# Designing a nanobody against a sugar fermentation stimulation protein homolog

The target is a sugar fermentation stimulation protein homolog from Candidatus Marinimicrobia.

Target sequence: MRIPGPLIPAEFILRPNRFLAKVRIDGKMVWAHVPDPGRLKELLIPGARVLVQAKNGEKRKTKFALVMVYKGEELVSINTLLPNRFVRFCLDNRQIPELANWTVIKPEFLVGHSRFDFLLGKGRQQMLLEVKSVTLVEDRIAKFPDAVTARGLRHIQHLSEMRQTGYATTVLFIVQRSDADRFQPHWSRDPAFAQALALAQTEGLQILVYSAQITPECMTLQNRLVVDLNSEEWLPV

Starting nanobody, numbered sequentially along the chain: DVQLQESGGGLVQAGGSLRLSCAASGSISSFDLMGWWRQAPGKEREFVARIDRDGFTALADSVKGRFTISIDSAENTLALQMNRLKPEDTAVYYCFAVRRSLYWGQGTQVTVSS

Co-folded model of the target and the binder:
Amino acid sequence: MRIPGPLIPAEFILRPNRFLAKVRIDGKMVWAHVPDPGRLKELLIPGARVLVQAKNGEKRKTKFALVMVYKGEELVSINTLLPNRFVRFCLDNRQIPELANWTVIKPEFLVGHSRFDFLLGKGRQQMLLEVKSVTLVEDRIAKFPDAVTARGLRHIQHLSEMRQTGYATTVLFIVQRSDADRFQPHWSRDPAFAQALALAQTEGLQILVYSAQITPECMTLQNRLVVDLNSEEWLPV
Amino acid sequence: DVQLQESGGGLVQAGGSLRLSCAASGSISSFDLMGWWRQAPGKEREFVARIDRDGFTALADSVKGRFTISIDSAENTLALQMNRLKPEDTAVYYCFAVRRSLYWGQGTQVTVSS
């Protein structure tokens, strides 16, 4: 999938809060919006090479969005709007083997006051699909969430409820970097989400995790990651 | 608070028909979807059929071609038409509805004799 450009090289200086970053573009200090609510402490280090996207609109407080970060040779996307577009592209092109026989009926499907990212169809069967962005990788393990996610918890619980009304249910994690081979929920950071995800799997939730290779111009589906729902320090209750 | 009341259950011979109804304490048009579960003795509750606000229906594979789900807006009721009944359709049938939460009724017994 092509990524809209042009993206502008910059240097990360500091992040005073989760919504804003100060960056240097051609020696000039500017403010950029940070779209990812995660802590991003392993990525946004002073002096990090970043890519920003110019934002149109005179109503915006910030004229740039910080969308990509280099970690060594690895390019990581932190644009949380990109995974939904990417999944739609992958679905339309049948690139996800587990979902290749499903078609998009409706994006942003509202039911029971939850908005799921996609309603899919396969003959008379229907599936609710929720997409989650993952950017945190530690020792080749992708972890979600990077910050406590009450909304993510509610979505997992509501998927389990809707399964009881005859929907198939899937959560798809898109790891916006290519340097992971496993996935774990972040037990120590958000035990409530991790417990809900593990319980939902036992109730029939499909959990898919795919990495993506990121360049400034393209996002490409890479490998399916191994899913490990076991707690290293805690037994599920 | 939503109250749902099922009716129309009973004893029927295999190959026969029954029509179940579900009355709601509020307007049926206020729900995102409504449907039916069933639970046979000693088994887990299973999905039977649903209808959403746009009129799209889904049925379990075990009842496709035999059961029809519909909404009667004039009567403010959900209906399940059950044709060519089999002994394995014997269960308590529950109406469910979704708005902010998932609601269900007390159930109605359907018994299909061989």
């Amino acid at each position: 999938m092509r990524i809209p450009g042009p993206l502008i090289p910059a240097e990360f200086i500091l992040r005073p809060n989760r919504f804003l970053a100060k960056v240097r573009i051609d020696g000039k200090m500017v403010w950029a919006h940070v779209p990812d609510p995660g802590r991003l402490k392993e990525l946004l280090i002073p002096g990090a090479r970043v890519l920003v996207q110019a934002k149109n609109g005179e109503k915006r407080k910030t004229k740039f969005a910080l969308v990509m970060v280099y970690k060594g040779e690895e390019l990581v996307s932190i644009n949380t709007l990109l995974p939904n577009r990417f999944v739609r592209f992958c679905l339309d092109n049948r690139q996800i083997p587990e979902l290749a026989n499903w078609t998009v009926i409706k994006p942003e499907f509202l039911v029971g006051h939850s908005r799921f990212d996609f309603l899919l169809g396969k003959g008379r069967q229907q599936m609710l699909l929720e997409v989650k962005s993952v950017t945190l990788v530690e020792d080749r393990i992708a972890k979600f969430p990077d910050a406590v996610t009450a909304r993510g918890l509610r979505h997992i619980q509501h998927l389990s409820e809707m399964r009881q009304t005859g929907y198939a249910t899937t959560v798809l994690f898109i790891v916006q970097r290519s340097d992971a081979d496993r996935f774990q929920p972040h037990w120590s950071r958000d035990p409530a989400f991790a417990q809900a995800l593990a319980l939902a799997q036992t109730e029939g939730l499909q959990i898919l995790v795919y990495s993506a290779q990121i360049t400034p111009e393209c996002m490409t589906l890479q490998n399916r990651l191994v899913v490990d729902l076991n707690s290293e320090e805690w037994l599920p209750v | 608070d939503v109250q749902l009341q099922e009716s129309g259950g009973g004893l029927v011979q295999a190959g026969g028909s029954l029509r179940l109804s579900c009355a709601a304490s509020g307007s049926i048009s206020s729900f995102d979807l409504m449907g039916w579960w069933r639970q046979a003795p000693g088994k887990e509750r299973e999905f039977v059929a649903r209808i959403d606000r746009d009129g799209f229906t889904a049925l379990a594979d075990s009842v496709k071609g035999r059961f029809t789900i519909s909404i009667d807006s004039a009567e403010n009721t959900l209906a399940l038409q059950m044709n060519r009944l089999k002994p394995e359709d014997t269960a308590v049938y529950y109406c469910f509805a979704v708005r902010r939460s998932l609601y269900w009724g007390q159930g109605t017994q359907v018994t299909v004799s061989s």

All structures and binding outcomes here are computed predictions, not measurements.

## Round 1

Problem: The binder's Arg50, in CDR2, hydrogen-bonds to target Gln126 and the backbone of Thr165 and Gly166, and rests against Tyr167. What does Arg50Met do?

Solution: Predicted binding is far weaker, with no reliable docking. Methionine is long but cannot donate hydrogen bonds, which probably explains the loss.

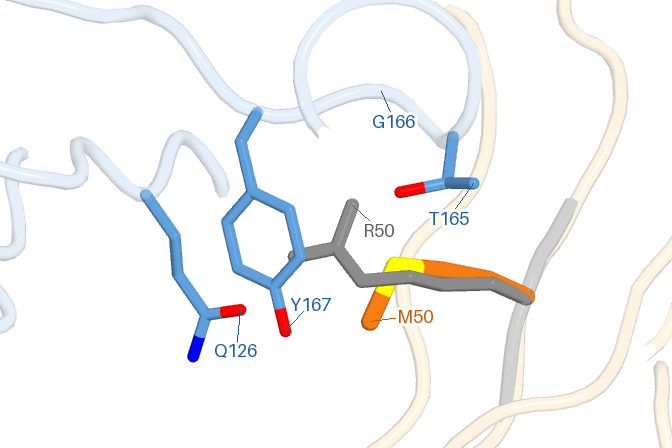
Arg50Met overlaid on the parent pose near Gln126, Thr165, Gly166 and Tyr167, with the old side chain gray, the new orange and target residues blue. Throughout, dashed lines are the polar contacts of just the one model drawn; only those that persist from model to model count as bonds in the text.

## Round 2

Problem: In CDR3, Phe96 lies against target Thr165, and Arg100 against His113. How does Phe96Tyr/Arg100Lys fare?

Solution: The pair is predicted to be very damaging. The complex becomes uncertain, and this round alone cannot separate the two mutations.

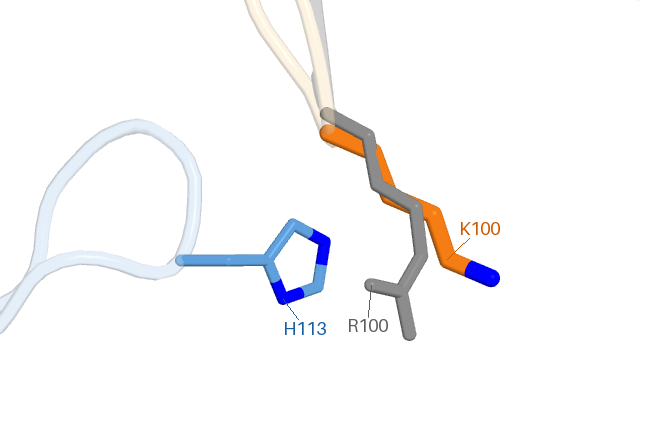
Arg100Lys beside target His113.

## Round 3

Problem: Leu33, in CDR1, contacts target Thr165 and Tyr167. What follows from Leu33Phe?

Solution: The modelled interaction gets much weaker. No dependable pose emerges, and the original contacts do not explain why.

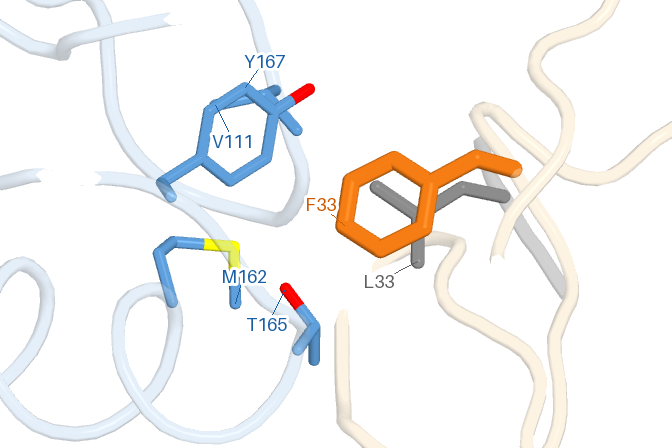
Leu33Phe among target Val111, Met162, Thr165 and Tyr167.

## Round 4

Problem: Thr57, in CDR2, has no consistent contact with the target. Does Thr57Phe change anything?

Solution: The mutation is predicted to be tolerated, without clear gain, and is not kept. Phe57 leans on target Arg124 and hydrogen-bonds to it through its own backbone, apparently too little to matter alone.

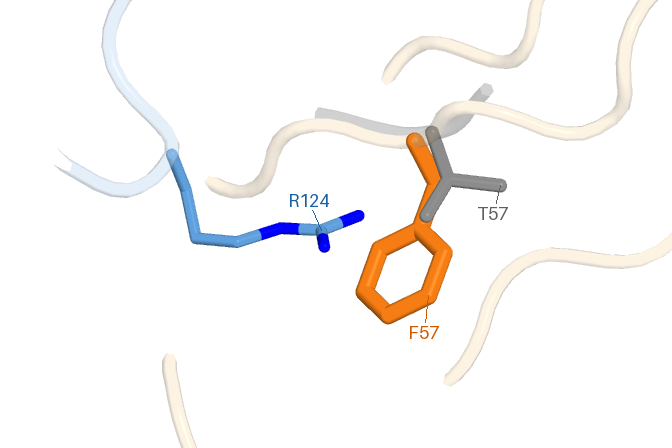
Thr57Phe beside target Arg124.

## Round 5

Problem: Leu102, in CDR3, grazes target Glu161, Gln164 and Thr165. What happens with Leu102Lys?

Solution: By the model, the variant is far less likely to bind and has no settled position. Although lysine could pair with Glu161, this spot may need a nonpolar side chain.

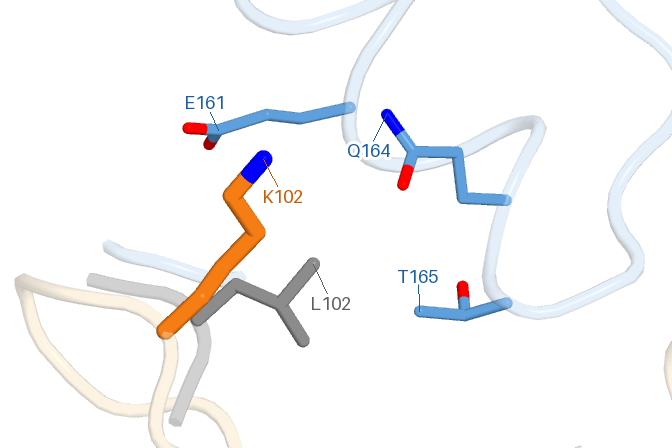
Leu102Lys overlaid on the parent pose near target Glu161, Gln164 and Thr165.

## Round 6

Problem: The binder's Arg100 rests against target His113. What does Arg100Lys do by itself?

Solution: Predicted binding is about unchanged, and the parent sequence stays. Lys100 hydrogen-bonds to His113 through its backbone, which needs no particular side chain. This points to Phe96Tyr as the likely trouble in round 2.

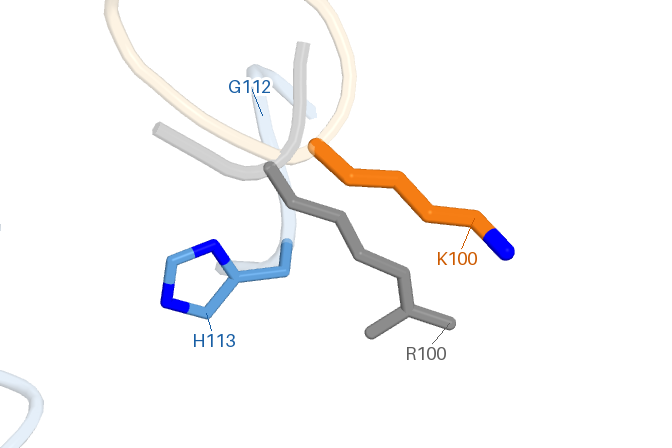
Arg100Lys near target Gly112 and His113.

## Round 7

Problem: Asp32, in CDR1, contacts target Val111 and hydrogen-bonds to the Gly112 backbone, while Thr57 has no steady partner. How does Asp32Gln/Thr57Phe compare?

Solution: The pair is expected to enhance affinity and enters the parent sequence. Gln32 keeps aspartate's contacts and adds a hydrogen bond to the Leu110 backbone, while Phe57 engages Arg124 as in round 4. The gain comes despite losing binder Asp54's salt bridge to Lys106 and binder Val98's contact with Met162.

Since Thr57Phe alone was neutral, glutamine's longer reach and hydrogen-donating amide probably matter, though the two mutations may cooperate.

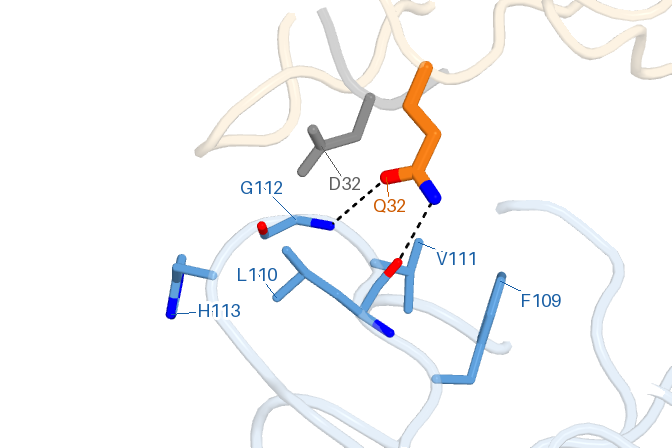
Asp32Gln beside target Leu110, Val111 and Gly112.

## Round 8

Problem: The binder's Arg50 sits among target Gln126, Thr165, Gly166 and Tyr167. What is the effect of Arg50Ala?

Solution: It is expected to reduce affinity sharply, leaving no convincing complex. A methyl group presumably supplies neither arginine's hydrogen bonds nor its surface against Tyr167.

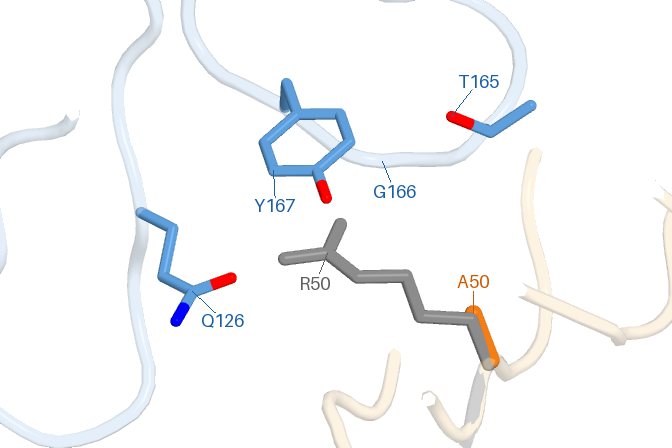
Arg50Ala overlaid on the parent pose near target Gln126, Thr165, Gly166 and Tyr167.

## Round 9

Problem: In the current parent sequence, Leu33 contacts only target Tyr167. What does Leu33Phe do here?

Solution: Predicted binding is stronger, and the mutation is kept. The broad ring spans Val111, Thr165 and Tyr167, plausibly burying more nonpolar surface. The same mutation fared badly in round 3, so its value seems to depend on Gln32, Phe57 or both.

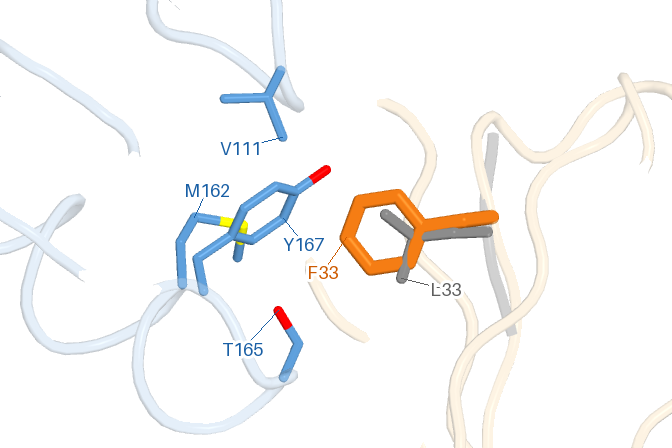
Leu33Phe among target Val111, Met162, Thr165 and Tyr167.

## Round 10

Problem: Ala58, in CDR2, only brushes target Arg124, and Phe96 lies against Thr165. What comes of Ala58Glu/Phe96Asn?

Solution: The modelled interaction gets far weaker, and the binder's placement is unresolved. Losing the ring at 96 could be responsible, as could the new charge at 58, but neither mutation is isolated.

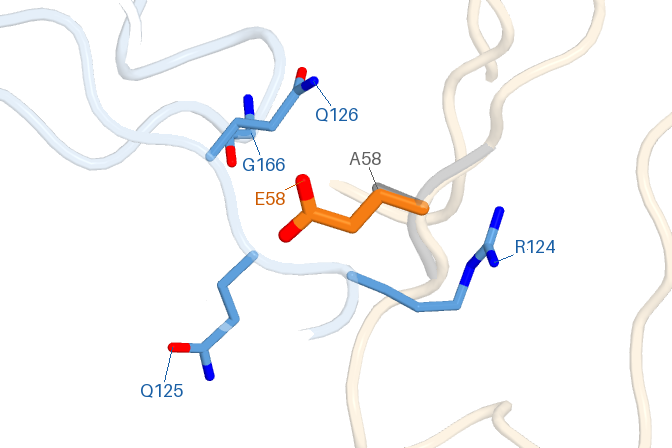
Ala58Glu overlaid on the parent pose near target Arg124, Gln125, Gln126 and Gly166.

## Round 11

Problem: The binder's Ala58 sits just within reach of target Arg124. How does Ala58Leu fare?

Solution: It is predicted to be advantageous and joins the parent sequence. Leu58 nestles against Arg124 and Gly166, probably filling space that alanine leaves open. Arginine's long hydrocarbon stem can offer a good surface for leucine.

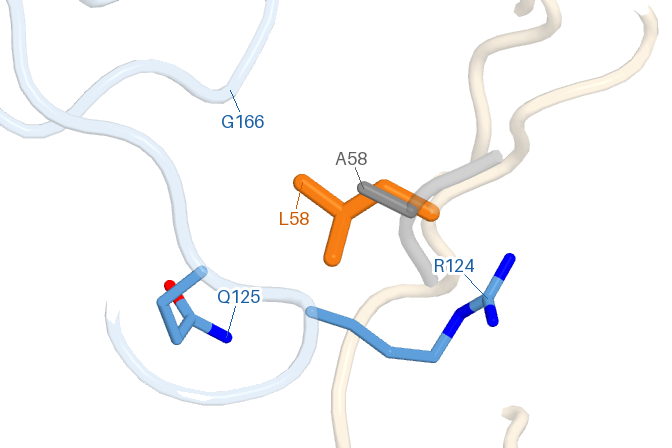
Ala58Leu near target Arg124, Gln125 and Gly166.

## Round 12

Problem: Arg50 now hydrogen-bonds to target Gln126 and the Thr165 backbone, and contacts Tyr167. What does Arg50Ala do in this parent sequence?

Solution: Predicted binding is again much weaker, without a trustworthy pose. The added packing at 33 and 58 apparently cannot replace arginine's interactions.

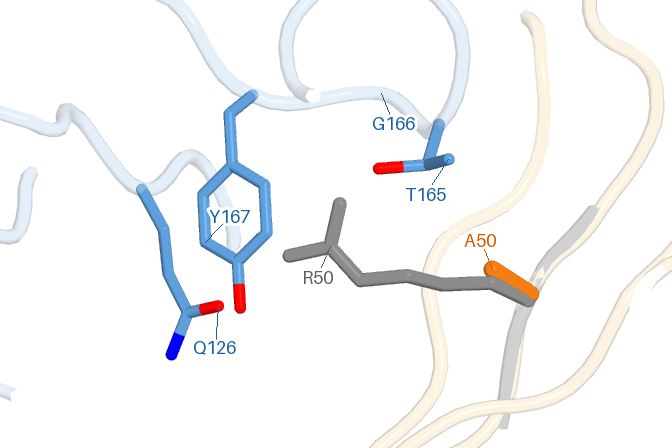
Arg50Ala overlaid on the parent pose near target Gln126, Thr165, Gly166 and Tyr167.

## Round 13

Problem: Arg99, in CDR3, skims target Gly112. Does Arg99Lys make a difference?

Solution: The modelled interaction stays about the same, so Arg99 remains. Lysine keeps the charge and is equally distant, suggesting that this position contributes little directly.

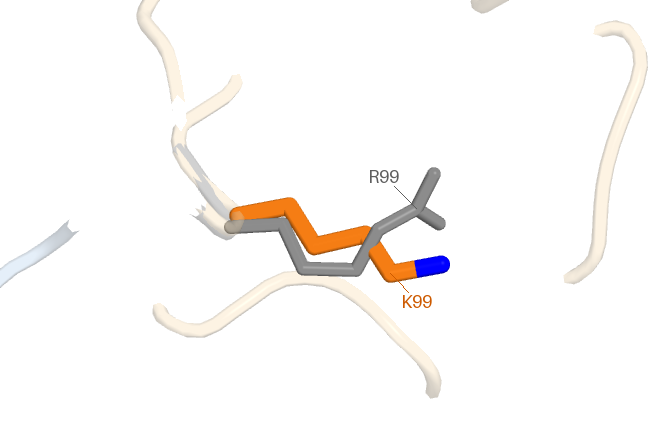
Arg99Lys, with no target residue close enough to draw.

## Round 14

Problem: The binder's Leu102 now rests against target Glu161. What follows from Leu102Asp?

Solution: The mutation is predicted to be severely damaging, and no clear binding mode remains. Aspartate may repel Glu161, but lysine also fared badly, so losing leucine's nonpolar surface better explains both results.

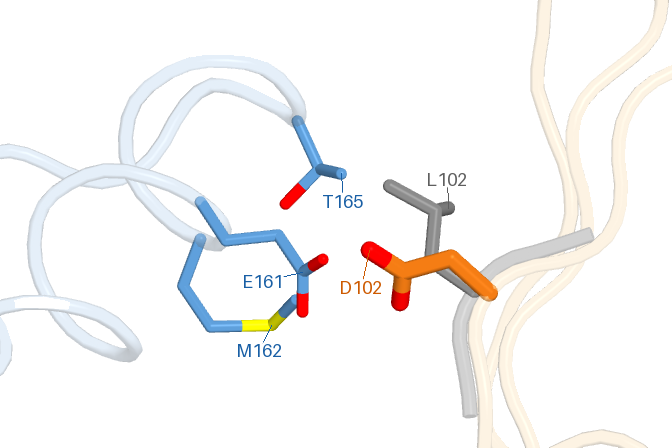
Leu102Asp overlaid on the parent pose near target Glu161, Met162 and Thr165.

## Round 15

Problem: The binder's Arg50 engages target Gln126, Thr165 and Tyr167, while Phe57 lies along Arg124 and hydrogen-bonds to it through the backbone. What does Arg50Asn/Phe57Val do?

Solution: The model makes this variant much less likely to bind and cannot place it reliably. Asparagine can donate hydrogen bonds but may be too short. Earlier rounds make position 50 the main suspect, though valine's share is unknown.

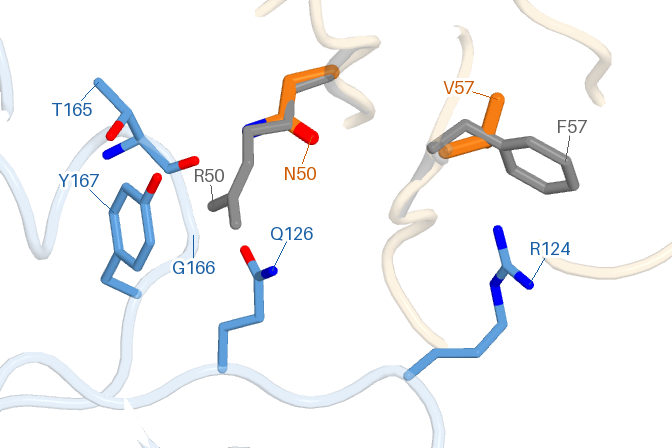
Arg50Asn/Phe57Val overlaid on the parent pose near target Arg124, Gln126, Thr165, Gly166 and Tyr167.

## Round 16

Problem: The ring of binder Phe96 meets target Thr165. What happens with Phe96Ile?

Solution: A large drop in affinity is expected, and the docking is uncertain. Isoleucine is also hydrophobic, so the ring's size and flat shape probably matter.

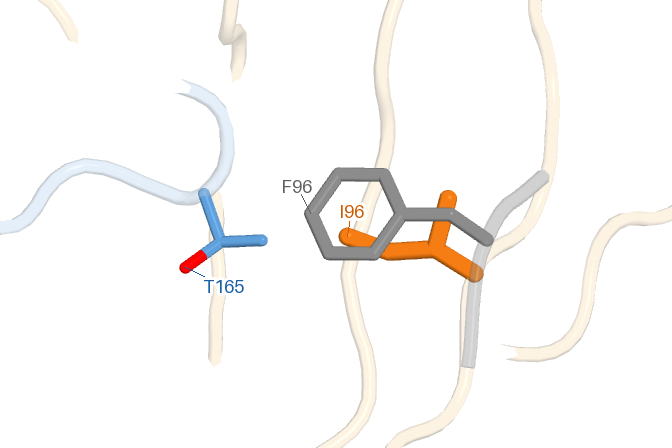
Phe96Ile beside target Thr165.

## Round 17

Problem: With binder Phe96 still against target Thr165, how does Phe96Thr compare?

Solution: Predicted binding is far weaker, with no well-defined complex. Threonine is smaller and more polar. Every variant that replaces Phe96 fares badly, even the one with tyrosine, suggesting a close fit with no room for an extra hydroxyl.

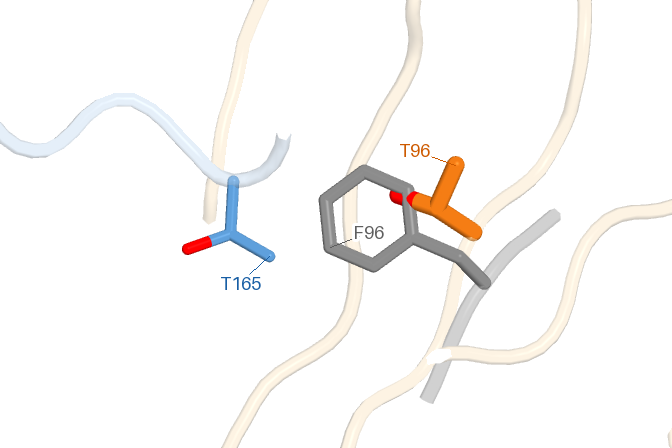
Phe96Thr beside target Thr165.

## What the predictions favor

The best design comes from round 11 and carries Asp32Gln/Leu33Phe/Thr57Phe/Ala58Leu. Its modelled interface is confident, and its predicted binding is far stronger than that of the starting nanobody.

Final sequence: DVQLQESGGGLVQAGGSLRLSCAASGSISSFQFMGWWRQAPGKEREFVARIDRDGFFLLADSVKGRFTISIDSAENTLALQMNRLKPEDTAVYYCFAVRRSLYWGQGTQVTVSS

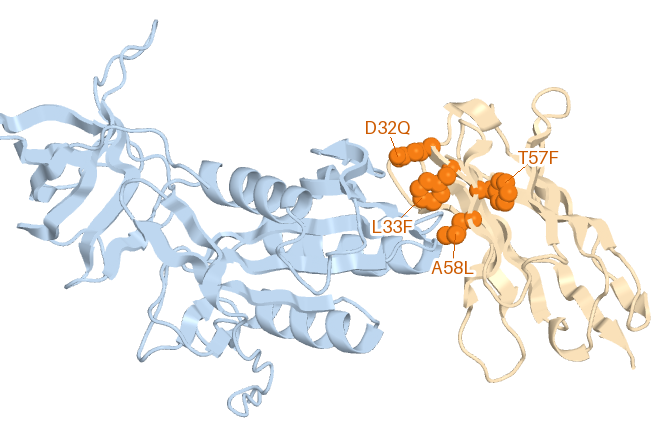
The final complex, with the target pale blue, the binder pale orange and the mutated side chains as orange spheres.

The predictions favor a binder that surrounds the target's helix end and loop from Glu161 to Tyr167. Arg50 supplies long-reaching hydrogen-bond donors for Gln126 and the Thr165 backbone, Phe96 a plain aromatic ring for Thr165, and Leu102 a nonpolar surface beside Glu161. The binder's framework also takes part, though it is never varied: Trp37 and Arg45 hydrogen-bond to Gln164, and Phe47 covers Thr165 and Gly166.

On one flank, the model favors a neutral amide at binder position 32 for the backbone of target Leu110 and Gly112. On the other, it favors nonpolar bulk around target Arg124, with Leu58 alongside Phe56 and Phe57. A ring at 33 bridges target Val111, Thr165 and Tyr167, but is predicted to help only once Gln32 and Phe57 are present. Positions 99 and 100 each appear to accept arginine or lysine.

The predictions argue against shortening or neutralizing Arg50, replacing Phe96, or putting either charge at position 102.